Interviewer: The target is a 4'-phosphopantetheinyl transferase family protein from an unclassified Mesorhizobium, possibly a single domain of it: MTANQRERALIARQTALPPDRLATLLFSAKETLFKGLYPVVRRFFGFDCAELRTPPANRCLRLHLTQTLCRELPAGESYDIRFNTTADWVLTWLAVHRLLRQA

The starting antibody Fv, numbered sequentially along each chain, is: VH: EVQLVESGGALVQPGRSLRLSCAASGFTLSDLSMHWVRQAPGKGLEWVSGIRLISGSIGYADSVKGRFTISRDNAKNSLYLQVNSLRAEDTALYYCVKDGQDDDPGYYYESALYYWGQGTLVTVSS VL: DIVMTQFPLSLPVTPGEPASISCRSSQSLVTFNGENLLDWYLQKPGQSPQLLIYLVSNRFSGVPDRFSGSGSGTDFTLKISRVEAEDVGVYYCMQSVGWPTFGQGTRLEIK

Predicted starting complex, target first:
Amino acid sequence: MTANQRERALIARQTALPPDRLATLLFSAKETLFKGLYPVVRRFFGFDCAELRTPPANRCLRLHLTQTLCRELPAGESYDIRFNTTADWVLTWLAVHRLLRQA
Amino acid sequence: EVQLVESGGALVQPGRSLRLSCAASGFTLSDLSMHWVRQAPGKGLEWVSGIRLISGSIGYADSVKGRFTISRDNAKNSLYLQVNSLRAEDTALYYCVKDGQDDDPGYYYESALYYWGQGTLVTVSS
Amino acid sequence: DIVMTQFPLSLPVTPGEPASISCRSSQSLVTFNGENLLDWYLQKPGQSPQLLIYLVSNRFSGVPDRFSGSGSGTDFTLKISRVEAEDVGVYYCMQSVGWPTFGQGTRLEIK
Repeated sequence: MTANQRERALIARQTALPPDRLATLLFSAKETLFKGLYPVVRRFFGFDCAELRTPPANRCLRLHLTQTLCRELPAGESYDIRFNTTADWVLTWLAVHRLLRQA
Repeated sequence: EVQLVESGGALVQPGRSLRLSCAASGFTLSDLSMHWVRQAPGKGLEWVSGIRLISGSIGYADSVKGRFTISRDNAKNSLYLQVNSLRAEDTALYYCVKDGQDDDPGYYYESALYYWGQGTLVTVSS
Repeated sequence: DIVMTQFPLSLPVTPGEPASISCRSSQSLVTFNGENLLDWYLQKPGQSPQLLIYLVSNRFSGVPDRFSGSGSGTDFTLKISRVEAEDVGVYYCMQSVGWPTFGQGTRLEIK
């Protein structure tokens, strides 16, 4: 079972979403994390640098870093990605401890 | 210019408590990760506690978990370390340390422990 | 915790001669993109520690080019090509892959 298959299975424990929606939600959550952390890392990093380890709770996916990205962002740090779903849309967003400024 | 000024160190008996303070100037403390590092007399450096900027995660060395609490007051631009249940082995000079450089976006994420205060001395003795 | 081990712990050097300090970590310090989160600090007598080298080999601003760093993974080295009197102090390596940990320190002295 791939890491992606395991992650989608975790989401399915707490939702009745069809398989394509599970994949879309997971992709959207990881993309949201990438966009939120890129100003800190300033290097491209792939979706394999984060993983979901527990089922969602309270419309929140908790993603953990699988590798250290930089000294501020060590392996094991977690980020809560909030989500909402409709028939047509998946929305994910990240609240960080402080807003990161764009250069 | 960046300055970090520690205070609150004292001579105290075992079991007592102190509140160490670090007043920051030349930068906004809430914009950076901050740490406490201590050094026992004649000994090496030991990281004690830190707050990460992005996640807000707080960490403690195993030797101080449950006894020490790090915090900050953004209105006063100050970092604190509440040190409770003090033991003889907590005797050390306590440094406040600024992580990174944030006035140049290109160096924000590549910096190490750039600026160190002068330290405040805690002596725990019967 | 990641244990950082330095050697030697005491290093007497004649002025003008080279010096070398080794640092070993209990775990790899490599990030996702191959960088190693290993820094070197110098504490001169009576002073606070100061950053010397970051990310293995990058000299901090104002650090003379006689200082160089190298290594990867778990093994790292700080070299001073010609020791000067102002280089006296204690040198520490530090990892920041997790919460920071320091080596024991290497005391450099002029003999």

Designer: All structures and binding outcomes here are computed predictions, and none has been measured.

Interviewer: Will the target be bound less tightly after changing heavy isoleucine 54 to lysine?

Designer: Yes, far less tightly, by prediction. Ile54, in CDR-H2, rests against target Val40, Glu72, Leu73 and Leu100, and its backbone hydrogen-bonds to Glu72 and His97. With lysine, no reliable complex emerges, perhaps because a charge suits those largely nonpolar surroundings poorly. Isoleucine stays.

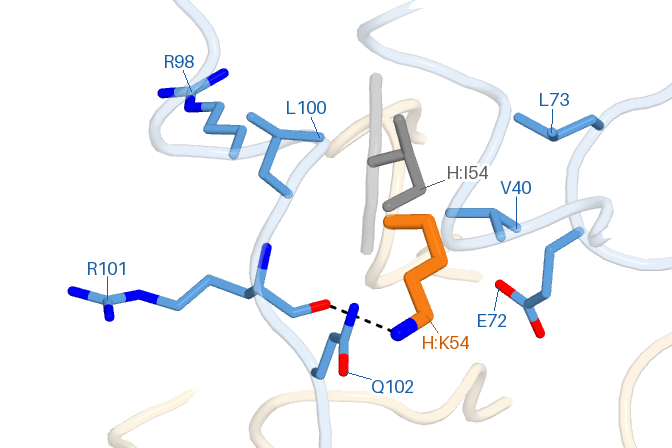
Heavy isoleucine 54 to lysine near target Val40, Glu72, Leu73 and Leu100, with the old side chain gray, the new one orange and target residues blue. Throughout, dashed lines are the polar contacts of just the one model drawn; the text goes by what most predictions agree on, which may be fewer bonds.

Interviewer: Any binding benefit from light asparagine 33 to phenylalanine?

Designer: Yes, a predicted benefit. In CDR-L1, Asn33 lies against only target Arg43, whereas phenylalanine also reaches Val41, Phe45 and Leu69. The ring probably covers a hydrophobic patch that the small amide leaves open, outweighing a lost backbone hydrogen bond from light Val97 to target Thr68. This becomes the best design so far.

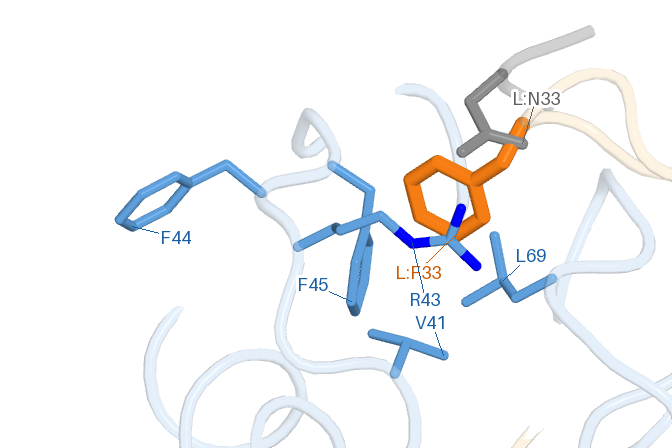
Light asparagine 33 to phenylalanine, with target Val41, Arg43, Phe45 and Leu69.

Interviewer: Would heavy isoleucine 54 to leucine, with heavy serine 55 to leucine, likely compromise the hold on the target?

Designer: Yes, the modelled hold weakens. Leu54 keeps target Val40 and finds Leu99, but loses Leu73, Val96 and both backbone hydrogen bonds. Leu55 still meets target Tyr79 but lacks serine's hydroxyl for bonding to Glu77, and heavy Arg52 loses its salt bridge to that glutamate. Either substitution could be responsible, and neither is kept.

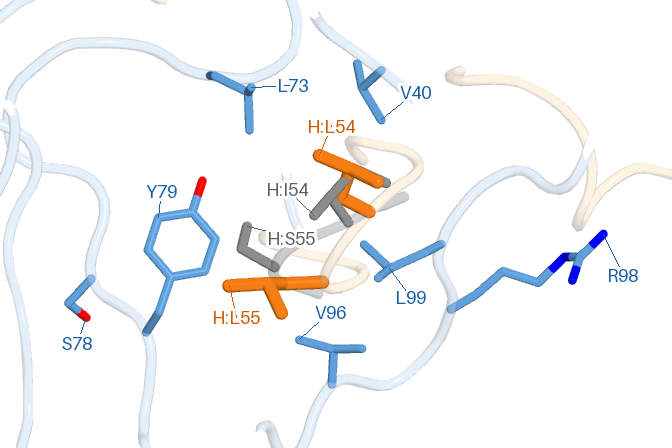
Heavy isoleucine 54 and serine 55 each to leucine, with target Val40, Leu73, Tyr79, Val96 and Leu99.

Interviewer: Does heavy aspartate 99 to leucine, with light serine 96 to threonine, gain or lose affinity against the best design so far?

Designer: Neither; predicted affinity is about the same. Asp99, in CDR-H3, forms a salt bridge with target Arg71 but sits near the like-charged Glu72. Leucine removes both interactions and finds no stable contact. Thr96, in CDR-L3, hydrogen-bonds to Arg71, which serine only leans on. Gains and losses may cancel, and the pair is set aside.

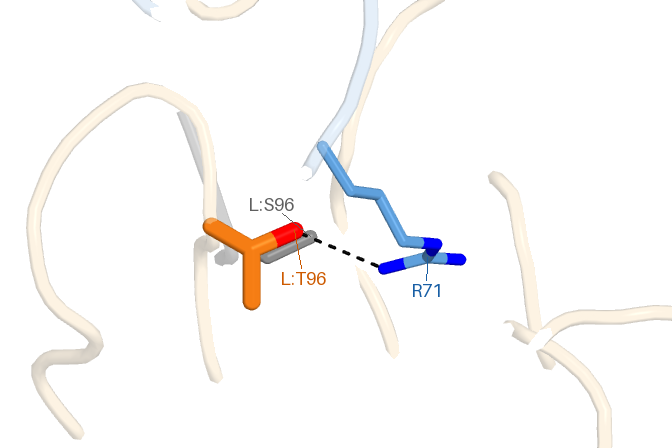
Light serine 96 to threonine beside target Arg71.

Interviewer: Will binding be looser after heavy aspartate 31 to glutamine and light valine 97 to serine?

Designer: No, it is expected to be about equally tight. In CDR-H1, Asp31 only grazes target Arg98 and Arg101, while glutamine settles against Leu100. Light position 97 just brushes Thr68 and Pro74 either way. Both positions seem peripheral, and neither substitution carries forward.

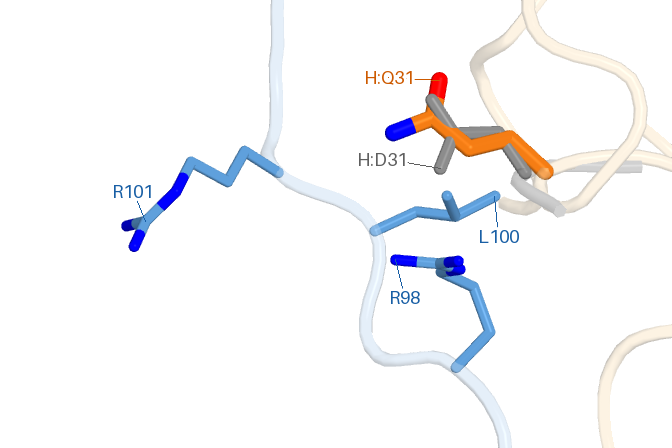
Heavy aspartate 31 to glutamine near target Arg98, Leu100 and Arg101.

Interviewer: Any benefit from heavy aspartate 31 to leucine with heavy arginine 52 to asparagine?

Designer: None; the pair is a predicted liability. Arg52 hydrogen-bonds to the target's Arg71 backbone, lies against Pro74 and pairs with Glu77. The shorter, neutral asparagine offers only a bond to the Glu72 backbone. Leu31 hardly reaches the target, and the binder shifts. Losing arginine's reach and charge is a plausible cause, though not isolated. Both are dropped.

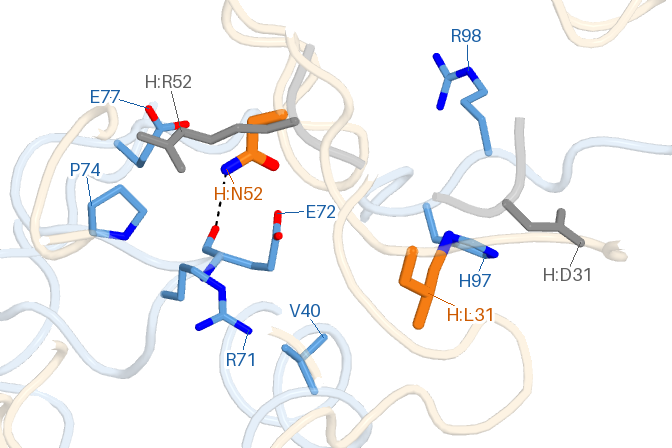
Heavy arginine 52 to asparagine and aspartate 31 to leucine, with target Arg71, Glu72, Pro74 and Glu77.

Interviewer: Would light serine 96 to threonine, on its own, compromise the hold?

Designer: Unlikely; the computed hold stays about the same. Both residues rest against target Arg71, and the extra methyl group brings no new contact. Serine remains.

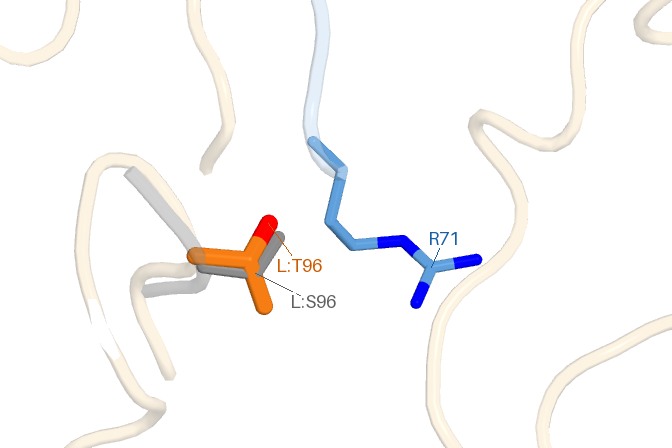
Light serine 96 to threonine as a single substitution, next to target Arg71.

Interviewer: Does the light valine 97 to alanine variant gain or lose affinity?

Designer: Neither; predicted affinity is essentially conserved. Alanine, like valine, only skims target Thr68 and Pro74, which suggests this side chain contributes little. Valine stays.

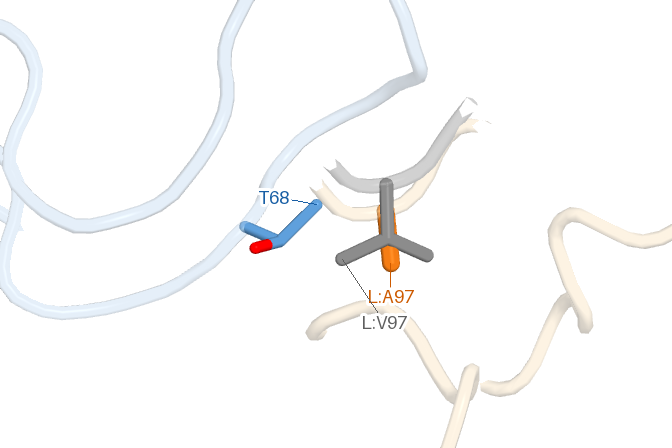
Light valine 97 to alanine near target Thr68.

Interviewer: Will the target be held less tightly after heavy serine 55 to arginine and heavy tyrosine 107 to leucine?

Designer: Yes, much less tightly in the model. Arginine trades serine's hydrogen bond to target Glu77 for a salt bridge and also bonds to the Ser78 backbone. But the binder shifts, and in CDR-H3, Leu107 loses tyrosine's contact with target Arg42. Arginine's bulk or the missing ring could be the cause, so a new salt bridge is no guarantee. Neither is retained.

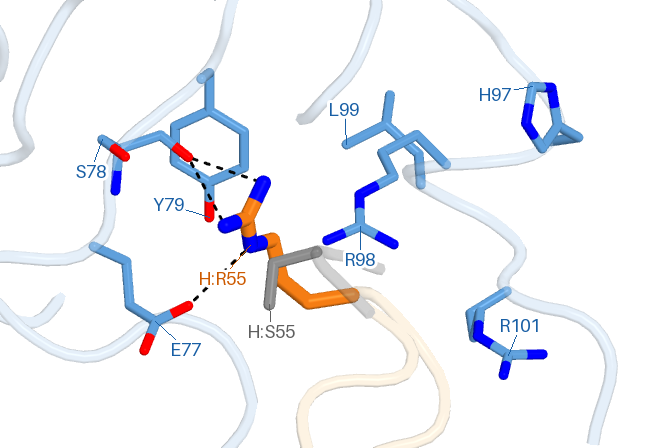
Heavy serine 55 to arginine, with target Glu77, Ser78 and Tyr79.

Interviewer: Any binding benefit from heavy serine 30 to arginine?

Designer: No predicted benefit, and no real harm. Ser30 has no lasting target contact, and arginine puts a positive charge near target Arg42. Any repulsion seems mild, perhaps because a flexible side chain can turn away. The design is unchanged.

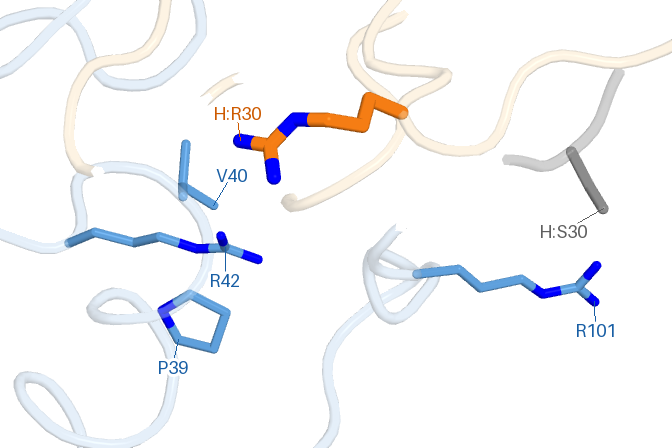
Heavy serine 30 to arginine near target Val40 and Arg42, with the old binder overlaid on the new pose.

Interviewer: Would heavy leucine 29 to glycine, with heavy alanine 112 to glutamine, compromise the hold?

Designer: Unlikely; the hold is predicted to tighten. In CDR-H3, Ala112 scarcely reaches target Arg71, while the longer glutamine lies against Glu72. Leu29 has no stable contact, and glycine only brushes target Arg101. Heavy Leu32 gains target Val40 and Glu72, though heavy Arg52 and Leu53 each lose a hydrogen bond. Added reach or a more pliable CDR-H1 may help, but the credit cannot be divided. Both enter the best design so far.

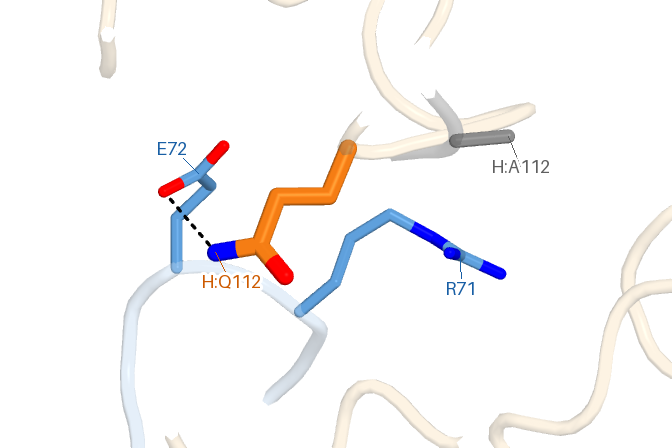
Heavy alanine 112 to glutamine beside target Arg71 and Glu72, with the old binder overlaid on the new pose.

Interviewer: Does heavy phenylalanine 27 to leucine, with light phenylalanine 33 to proline, gain or lose affinity?

Designer: It loses a great deal of predicted affinity, with no dependable complex. Light Phe33 covers target Val41, Arg43, Phe44 and Leu69; proline lacks that reach and constrains the backbone. Heavy Phe27 makes no regular target contact but might support its own loop, so it cannot be excluded. Both phenylalanines stay.

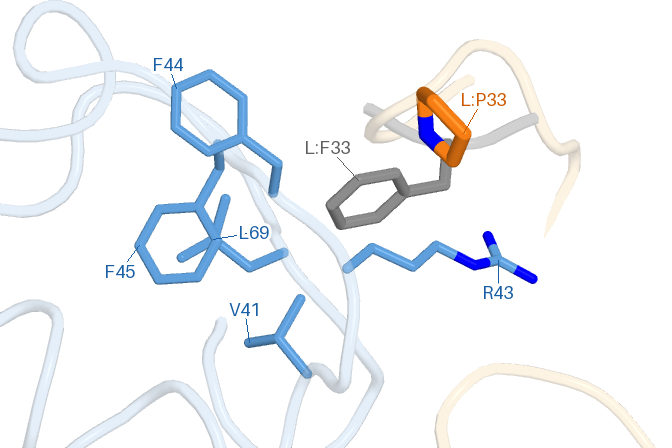
Light phenylalanine 33 to proline, with target Val41, Arg43, Phe44 and Leu69.

Interviewer: On the current design, will heavy aspartate 99 to leucine with light serine 96 to threonine loosen binding?

Designer: No, the prediction is tighter binding. Here Asp99 has no salt bridge to target Arg71, only its unfavorable proximity to Glu72. Leucine fits against both. Thr96 keeps serine's hydrogen bond to Arg71, adds packing there and makes a backbone bond with Glu72, which also gains bonds from heavy His35 and Arg52. Removing an uncompensated negative charge may explain why this previously neutral pair now helps, although neither substitution is isolated here. Both carry forward.

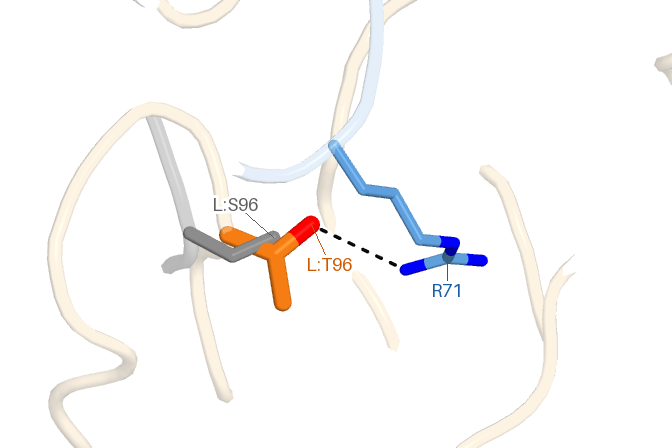
Light serine 96 to threonine in the updated design, beside target Arg71.

Interviewer: Any benefit from heavy aspartate 102 to glutamate with heavy tyrosine 107 to tryptophan?

Designer: No benefit and no harm is predicted. Heavy position 102 bonds to target Arg42 through its backbone, which either acid can do. Neither ring at 107 makes lasting contact in this design. Both substitutions are left out.

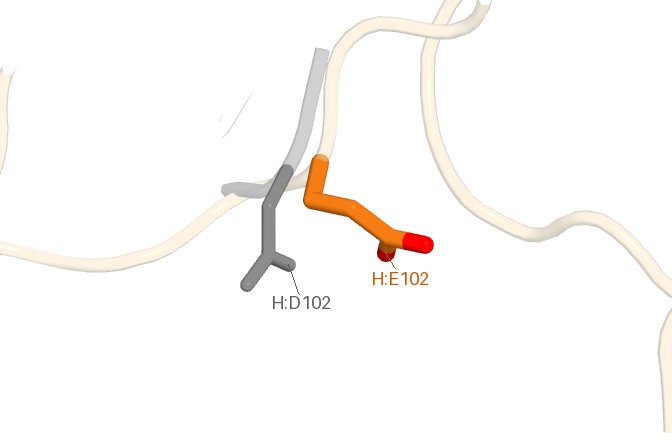
Heavy aspartate 102 to glutamate, with no target residue close enough to be drawn.

Interviewer: Would heavy glycine 56 to serine, with light leucine 55 to glutamate, compromise the hold?

Designer: Unlikely; the modelled hold is about the same. Heavy 56 only grazes target His97 either way. In CDR-L2, glutamate stays at the fringe of target Arg71, as leucine does, forming no salt bridge. Heavy Gln101 gains a bond to the target's Val40 backbone, without evident advantage. Neither is adopted.

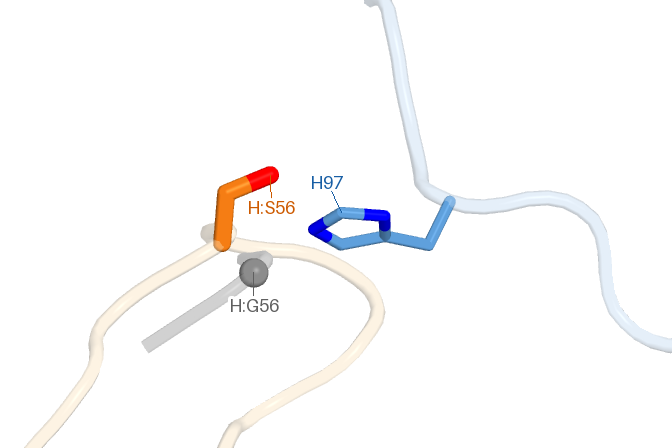
Heavy glycine 56 to serine near target His97.

Interviewer: Which design is best overall?

Designer: The one with heavy Gly29, Leu99 and Gln112 and light Phe33 and Thr96. It has a confidently modelled interface and is predicted to bind far better than the start: VH: EVQLVESGGALVQPGRSLRLSCAASGFTGSDLSMHWVRQAPGKGLEWVSGIRLISGSIGYADSVKGRFTISRDNAKNSLYLQVNSLRAEDTALYYCVKLGQDDDPGYYYESQLYYWGQGTLVTVSS VL: DIVMTQFPLSLPVTPGEPASISCRSSQSLVTFFGENLLDWYLQKPGQSPQLLIYLVSNRFSGVPDRFSGSGSGTDFTLKISRVEAEDVGVYYCMQTVGWPTFGQGTRLEIK

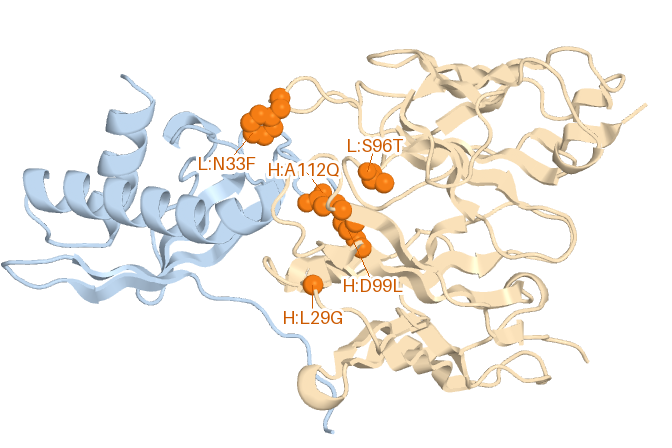
The final complex, with the target pale blue, the binder pale orange and side chains that differ from the start as orange spheres.

Interviewer: What does this target want from a binder?

Designer: The predictions favor aromatic rings at light 32 and 33, covering the patch around target Val41, Phe44, Phe45 and Leu69, with light Glu35 pairing with Arg43. Target Arg71 and Glu72 form the hub. Light Asp39 and Thr96 engage the arginine, heavy Ser33, His35, Arg52 and Tyr114 bond to the glutamate, and heavy Leu99 lies against both. In CDR-H2, they favor isoleucine at 54 against nonpolar surface, with Arg52 and small hydroxyl side chains at 55 and 57 meeting target Glu77.

They argue against lysine at heavy 54 and, less certainly because those substitutions come in pairs, against shortening heavy 52, enlarging heavy 55, placing proline at light 33 or leaving an unpaired acid beside target Glu72. Peripheral positions such as heavy 30 and light 97 offer little, and a substitution's predicted value can depend on the rest of the design.